Interviewer: The target is myo-inositol-1(or 4)-monophosphatase from Lactobacillales: MQLEKRAEIIKDWIYTAANHLKENMASQMTVEEKSNRKDLVTNLDKETEMFFREQIEHHFPGEGILGEEHMGETITSLDGPVWIIDPIDGTANFVLQHNHFAIMIAYFEDGVGQIGFVYDVMADTMLEAIKDNGVKINGQSYTLPFRDKPISDGLIAINSSLLLDNTYHMQEMVQEAMGLRLYGSAGLELISVVKGETLGYTSPHLQPWDIAAGSVAINELGLCLTQMSGEPIDFMNPNPVFVGYPSVYKRFRKQYETYKTMN

The starting nanobody, numbered sequentially along its chain, is: EVQLVESGGGVVQPGGSLRLSCAASGSDFSSLTLYWYRQAAGIERELIATIGSIGLTYYVDSVKGRFTISRDNSENTMYLQMNSLRAEDTGLYYCAARAFRRGGSPLYWGQGTLVTVSS

Predicted structure:
Amino acid sequence: MQLEKRAEIIKDWIYTAANHLKENMASQMTVEEKSNRKDLVTNLDKETEMFFREQIEHHFPGEGILGEEHMGETITSLDGPVWIIDPIDGTANFVLQHNHFAIMIAYFEDGVGQIGFVYDVMADTMLEAIKDNGVKINGQSYTLPFRDKPISDGLIAINSSLLLDNTYHMQEMVQEAMGLRLYGSAGLELISVVKGETLGYTSPHLQPWDIAAGSVAINELGLCLTQMSGEPIDFMNPNPVFVGYPSVYKRFRKQYETYKTMN
Amino acid sequence: EVQLVESGGGVVQPGGSLRLSCAASGSDFSSLTLYWYRQAAGIERELIATIGSIGLTYYVDSVKGRFTISRDNSENTMYLQMNSLRAEDTGLYYCAARAFRRGGSPLYWGQGTLVTVSS
């Protein structure tokens, strides 16, 4: 099946799930704690992941699925066709605010991202990327608002734990920037970078399903995304991540290289 | 374990309507994802509609707008309202169910109910 036909099918699933979430999140939500009180899952997360898995199995039988809730057979590699899904990114926001959460679906072939969707549900912002076919926002072709800017000319997003502990002296990065933003959802952080609303984002621990969908758009637009070490993202394991416009990415890398040995 | 029993099949003219039922027992119905499949002669079973535990529905293109899947958790019953029936809708209709769990779960199947659309 052509990638464009896959993308139209995926988009239909996302809008279907999103409308259902909007209709039911205020009245039908039940909440569970996973590993601790800050690590939440809801009945709507579970229903949404089941829905995406059933649609993938129906339309694309035998293709691999890597998802946040681990509802199917565990895959051991990214060889061949693999889906990476996060039914609701920003679950704390979803539970506590009924807002500021995203649906994320990626399609990979042999470890390479082919299609990525990040949908900011309540803002109705659909970020779509197809490898070698560009990026769209709400169906309209999208190009970056500028090629690059230095950190002093814009906003950055830095995970709160890095700032609270001043890991790699990241507080200095905030002082150099025009300011800090914290959206509470990796999907929303990645949309913000793509739109040029922030110049970069960093987190010490992102799961594959937090990164995969947005990574396709980041790559298509020529933005930078690696582990903090500069190594490529490992889409089978958690990663410490730098993402951003070239100058801010390089500034993140310089900070990391300067301070990584100063425990 | 889940046991499923379909009913409501029959003979109907093109353009007519039928309502299928699927009664479930043996598990917590409210937590199940539920499905309707159909099988025409000489063809593999095909999914036609799904309904999630909270009511998230999906329809394949060939039935979208004509069929409505629903569930009544107080009666442990799923329904398929079929309107504007066509000859191509003829076949055995199966209900199926799946529980949410890590590592996946098998589909549990009913026995099927026959729908014949003919003049």

Every structure and binding outcome here is computed, and none is measured.

Evaluate the nanobody mutation G104L: better binder, worse, or equivalent?

Designer: A far worse binder, by prediction. Gly104 in CDR3 only grazes the target's Met71, and with leucine the nanobody cannot be placed reliably. The loop may lack room for leucine or need a backbone shape it disfavors.

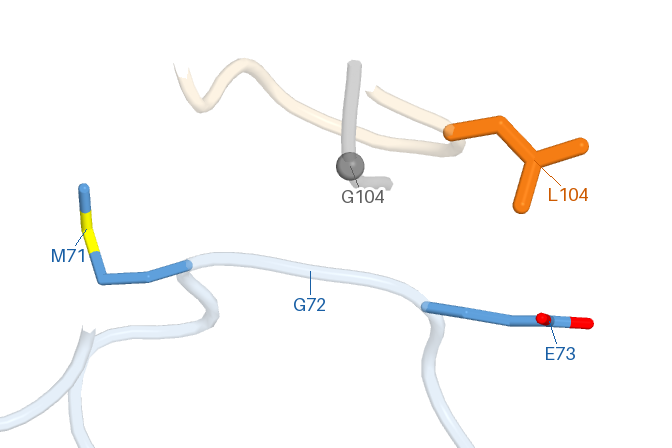
G104L near target Met71, Gly72 and Glu73, with the old side chain gray, the new one orange and target residues blue. Each close-up shows one of several predicted models, with close polar atoms joined by dashes; the text goes by what most predictions agree on, which may be fewer bonds.

Interviewer: Would you expect I54V, L56I and F100L together to destabilise the complex?

Designer: Yes, a large loss is predicted. In CDR2, Ile54 lies against a target patch including Asn24, Leu44 and Glu47, and Leu56 against His20 and Phe51. CDR3's Phe100 meets target Lys46, Met50 and Met71. The mutations keep these positions hydrophobic but change their shapes, and no dependable pose emerges. The starting design remains our reference, the best so far.

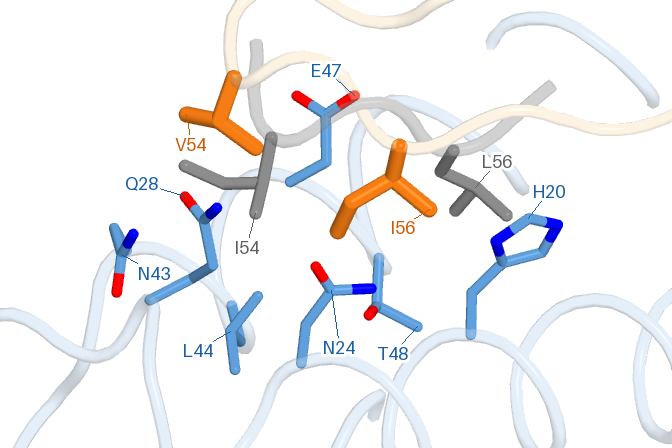
I54V and L56I beside target His20, Asn24, Leu44 and Glu47.

Interviewer: Is the variant with S53T, F100N and G104P better, worse, or the same as the reference?

Designer: Far better in the prediction, so it becomes the reference. Binder Thr53 keeps serine's backbone hydrogen bond to target Glu47, while Asn100 gives up most of phenylalanine's packing. In CDR3, Pro104 now rests on target Glu73, and Gly103 gains a backbone-to-backbone hydrogen bond with target His70. Proline may hold the loop in a suitable shape, though no single mutation can take the credit.

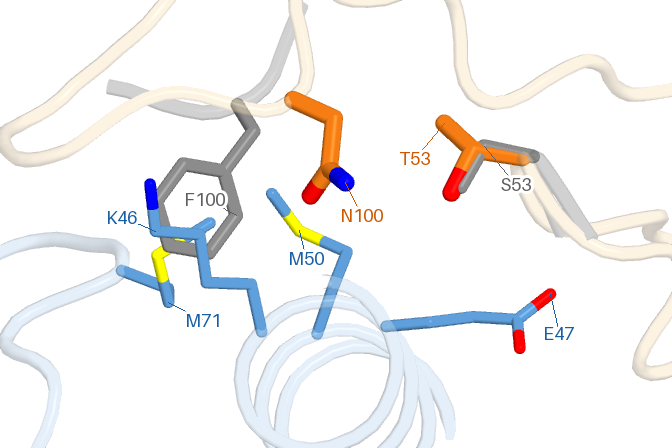
F100N and S53T with target Lys46, Glu47, Met50 and Met71.

Interviewer: Do T53R, L56I and R98K make a stronger or weaker binder?

Designer: Much weaker, as modelled, with no trustworthy pose. The reference's Arg98 forms salt bridges with target Glu54 and Glu57, which lysine may not reproduce despite its matching charge. The two CDR2 mutations could also disturb backbone bonds to target Glu47. L56I has now appeared in two losses, but never alone.

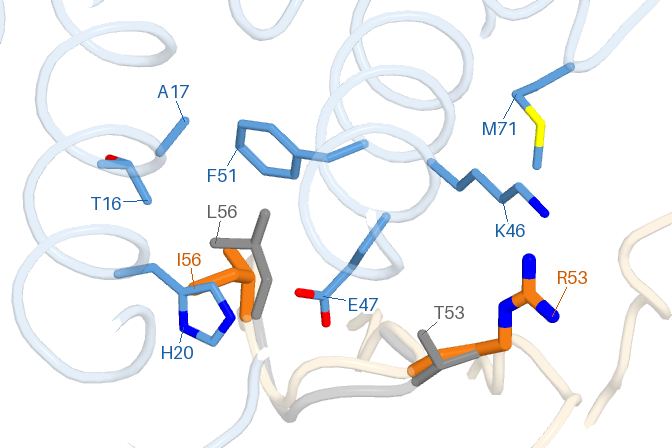
L56I and T53R laid onto the earlier pose, near target His20, Glu47 and Phe51.

Interviewer: Tell me what G52L, G55S and P104V do to affinity.

Designer: They sharply lower predicted affinity and leave the placement uncertain. Both binder glycines sit by target Glu47, Gly55 bonding to it through the backbone, so added side chains might crowd or strain that turn. Valine also replaces the proline that rests on target Glu73.

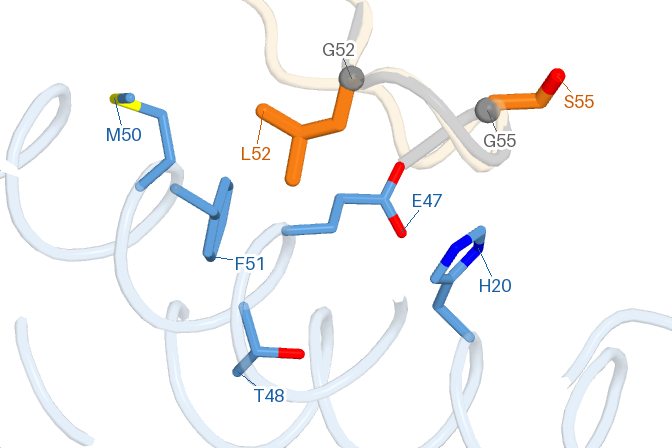
G52L and G55S laid onto the earlier pose, near target His20, Glu47 and Met50.

Interviewer: How do you rate T33D, T53S and P104G: better, worse, or equivalent?

Designer: Far worse by prediction, with no reliable binding geometry. Binder Thr33 lies on target Met50, a hydrophobic neighbor that probably suits charged aspartate poorly. This round also undoes two mutations from the earlier gain, so the cause stays open.

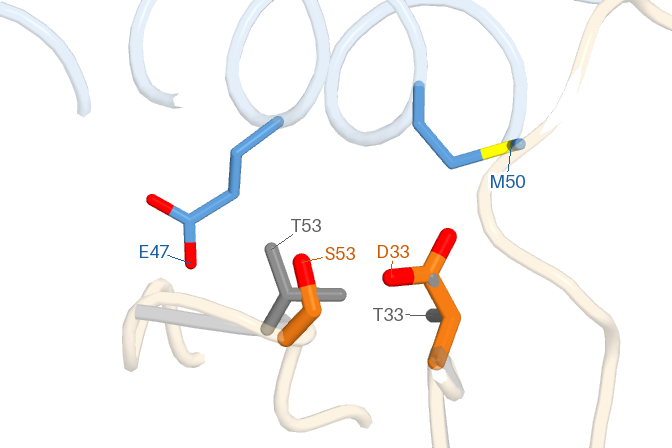
T33D and T53S laid onto the earlier pose, beside target Glu47 and Met50.

Interviewer: Would D28T, I54V and T57K destabilise the complex?

Designer: No, it is predicted to be more stable, and all three enter the reference. Binder Val54 keeps isoleucine's contacts with target Asn24, Gln28, Asn43, Leu44 and Glu47. Binder position 28 has no lasting contact before or after, and Lys57 only brushes target Thr16, where threonine also brushes Phe51. These contacts don't explain the gain.

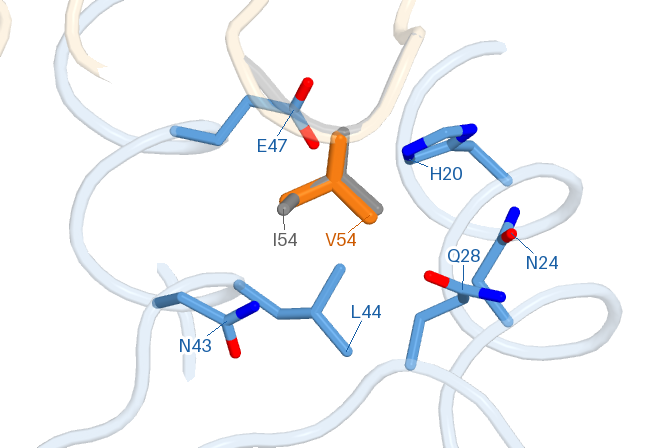
I54V among target Asn24, Gln28, Asn43, Leu44 and Glu47.

Interviewer: Is V54S better, worse, or the same for binding?

Designer: Worse, as computed. Serine hydrogen bonds to target His20 and Glu47, and binder Arg102 gains a salt bridge with target Glu69, but valine's packing disappears. Filling this patch with a nonpolar side chain seems worth more than polar bonds, which must compete with water.

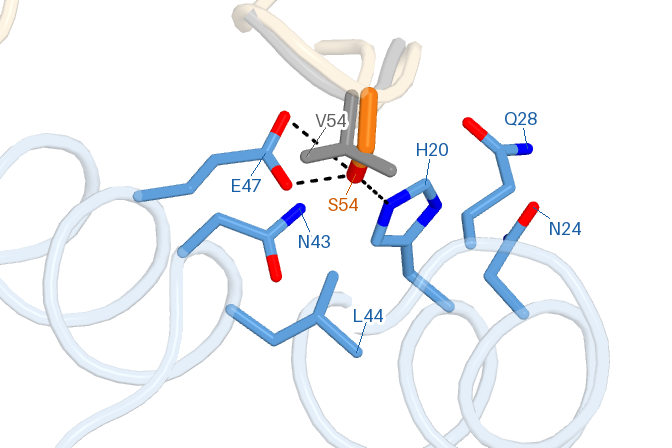
V54S with target His20, Asn24, Leu44 and Glu47.

Interviewer: Is the variant with Y35F, G55Y and G103L stronger or weaker than the reference?

Designer: Predicted to be much weaker, and its pose shifts. Binder Phe35 lacks tyrosine's hydroxyl, loses the hydrogen bond to target Glu54 and lies against target His58. Replacing the glycines costs their backbone bonds to target Glu47 and His70. Binder Tyr58 gains a bond to target Asp12, but binder Asp61 approaches that same negative charge. Any of the lost bonds could contribute.

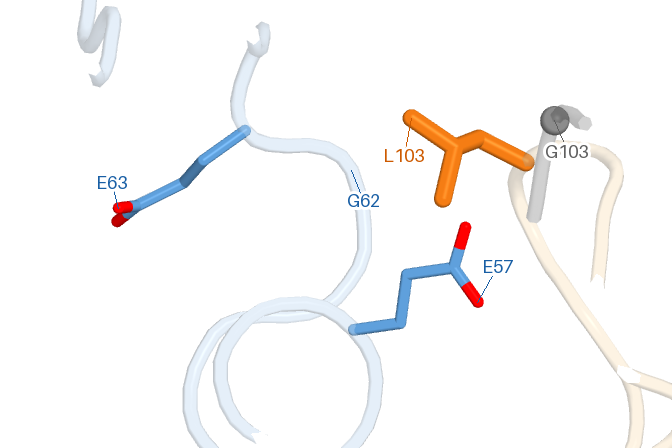
G103L with the old binder laid onto the new pose, near target Glu57, Gly62 and Glu63.

Interviewer: What do T50L, N100H and R102I do to affinity?

Designer: They lower it in the prediction, despite more packing. Binder Leu50 reaches target Phe51, His100 extends beyond target Met50 to Lys46, Glu47 and Met71, and binder Ile102 settles on target His70, which arginine only skims. The added contacts don't account for the loss, though removing a positive charge near target Glu69 might matter.

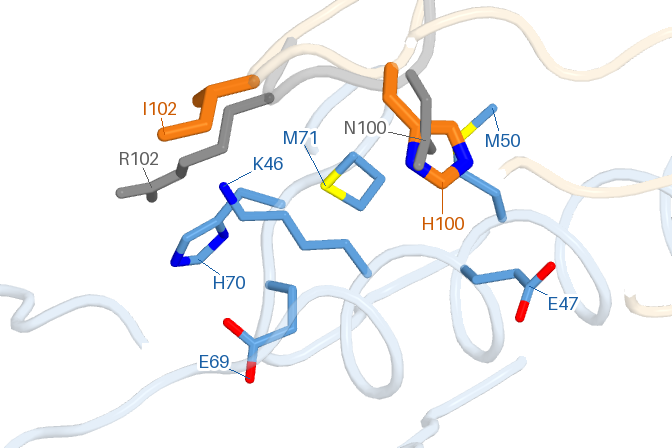
N100H and R102I beside target Lys46, Met50, Glu69, His70 and Met71.

Interviewer: Evaluate T53N, V54N and Y58L against the reference.

Designer: Far worse predicted binding, without a credible pose. Asparagine makes binder position 54 polar, echoing V54S, and alters position 53 beside target Glu47. Leucine removes the aromatic ring that lies on target Phe51 and Gln55. Their effects can't be separated.

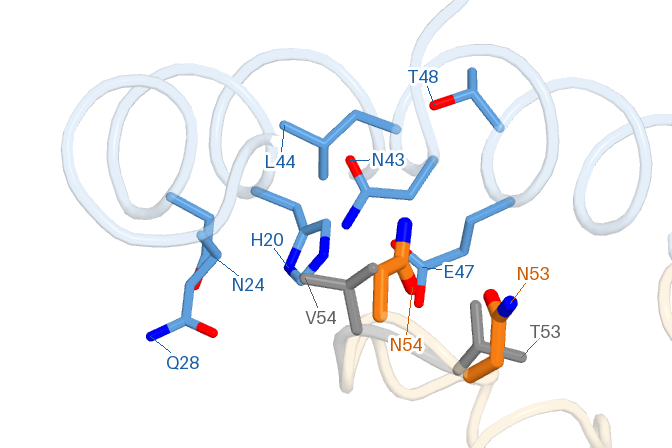
V54N and T53N laid onto the earlier pose, near target Asn24, Leu44 and Glu47.

Interviewer: Do you expect T53S, V54L and N100P to destabilise the complex?

Designer: Yes, the expected loss is large. The backbone bonds from binder positions 53 and 54 to target Glu47 survive, but leucine loses valine's packing against target Asn24 and Gln28. Proline hardly reaches target Met50, where asparagine rests. Poorer fit is plausible, and those backbone bonds alone appear insufficient.

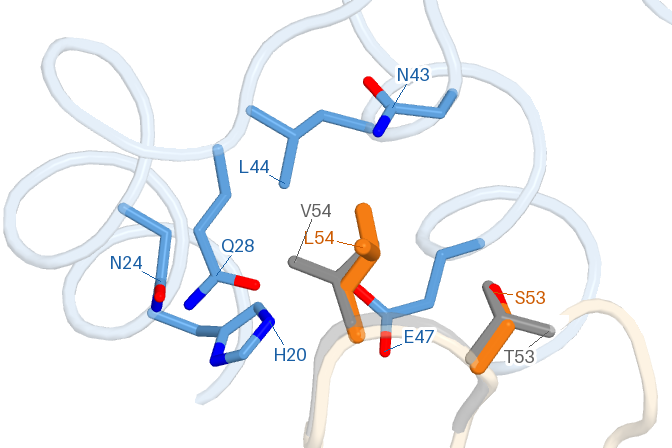
V54L and T53S with target Asn24, Gln28, Leu44 and Glu47.

Interviewer: Is T33S better, worse, or the same as the reference?

Designer: Better by prediction, and it is carried forward. This CDR1 residue loses a methyl group, still lightly touches target Met50 and now also brushes Glu54. The gain belongs to this mutation, although such faint contacts don't reveal why.

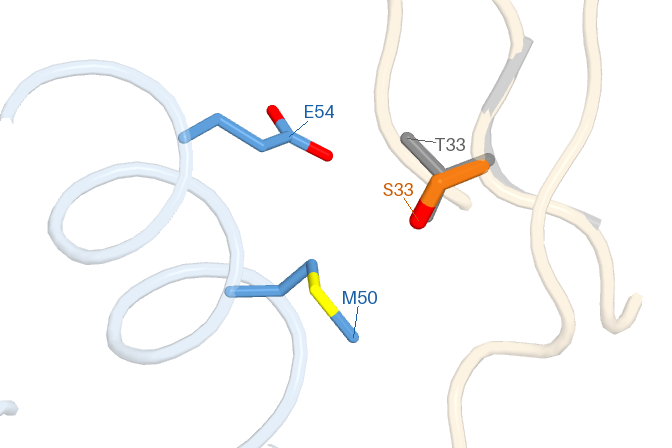
T33S beside target Met50 and Glu54.

Interviewer: Does R98S give a stronger or weaker binder?

Designer: Weaker, as modelled, so arginine stays. Binder Arg98 lies along target Met50 and forms a salt bridge with Glu57. Serine only grazes the methionine and loses the bridge, suggesting that reach and charge are useful here.

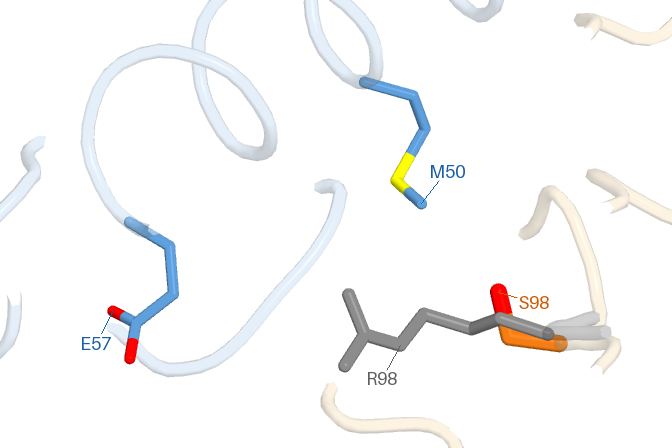
R98S with target Met50 and Glu57.

Interviewer: Which design is best overall?

Designer: The one carrying D28T, T33S, S53T, I54V, T57K, F100N and G104P. It has a confidently modelled interface and is predicted to bind far better than the start: EVQLVESGGGVVQPGGSLRLSCAASGSTFSSLSLYWYRQAAGIERELIATIGTVGLKYYVDSVKGRFTISRDNSENTMYLQMNSLRAEDTGLYYCAARANRRGPSPLYWGQGTLVTVSS

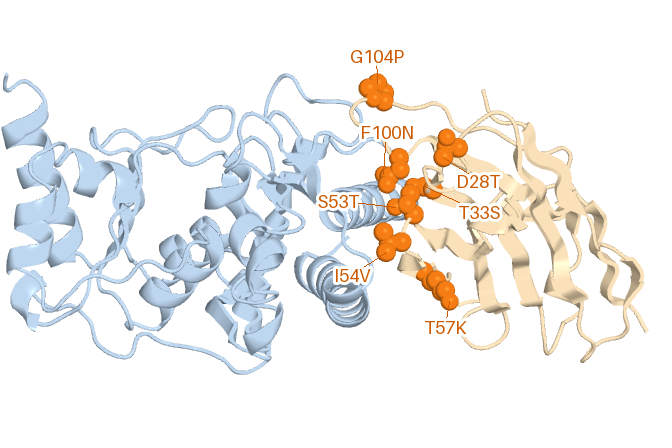
The final complex, with the target pale blue, the binder pale orange and side chains that differ from the start as orange spheres.

Interviewer: What does this target want from a binder?

Designer: The predictions favor a CDR2 whose backbone, from positions 53 to 56, hydrogen bonds to target Glu47. Around it, they favor compact, nonpolar valine at binder position 54, with Leu56 and aromatic Tyr58 covering target Phe51. Elsewhere on the binder, Tyr35 offers a hydrogen bond to target Glu54, framework Leu47 meets target His58, and long, positive Arg98 pairs with target Glu57. CDR3's Gly103 and Pro104 engage the target loop at His70 and Glu73, and small serine is preferred at binder position 33.

Single mutations argue against serine at binder positions 54 or 98, and leucine at 104. Combined mutations suggest, less certainly, avoiding replacements for the binder's Gly52, Gly55 and Gly103, or reshaping Leu56. Extra contacts alone do not reliably improve predicted binding.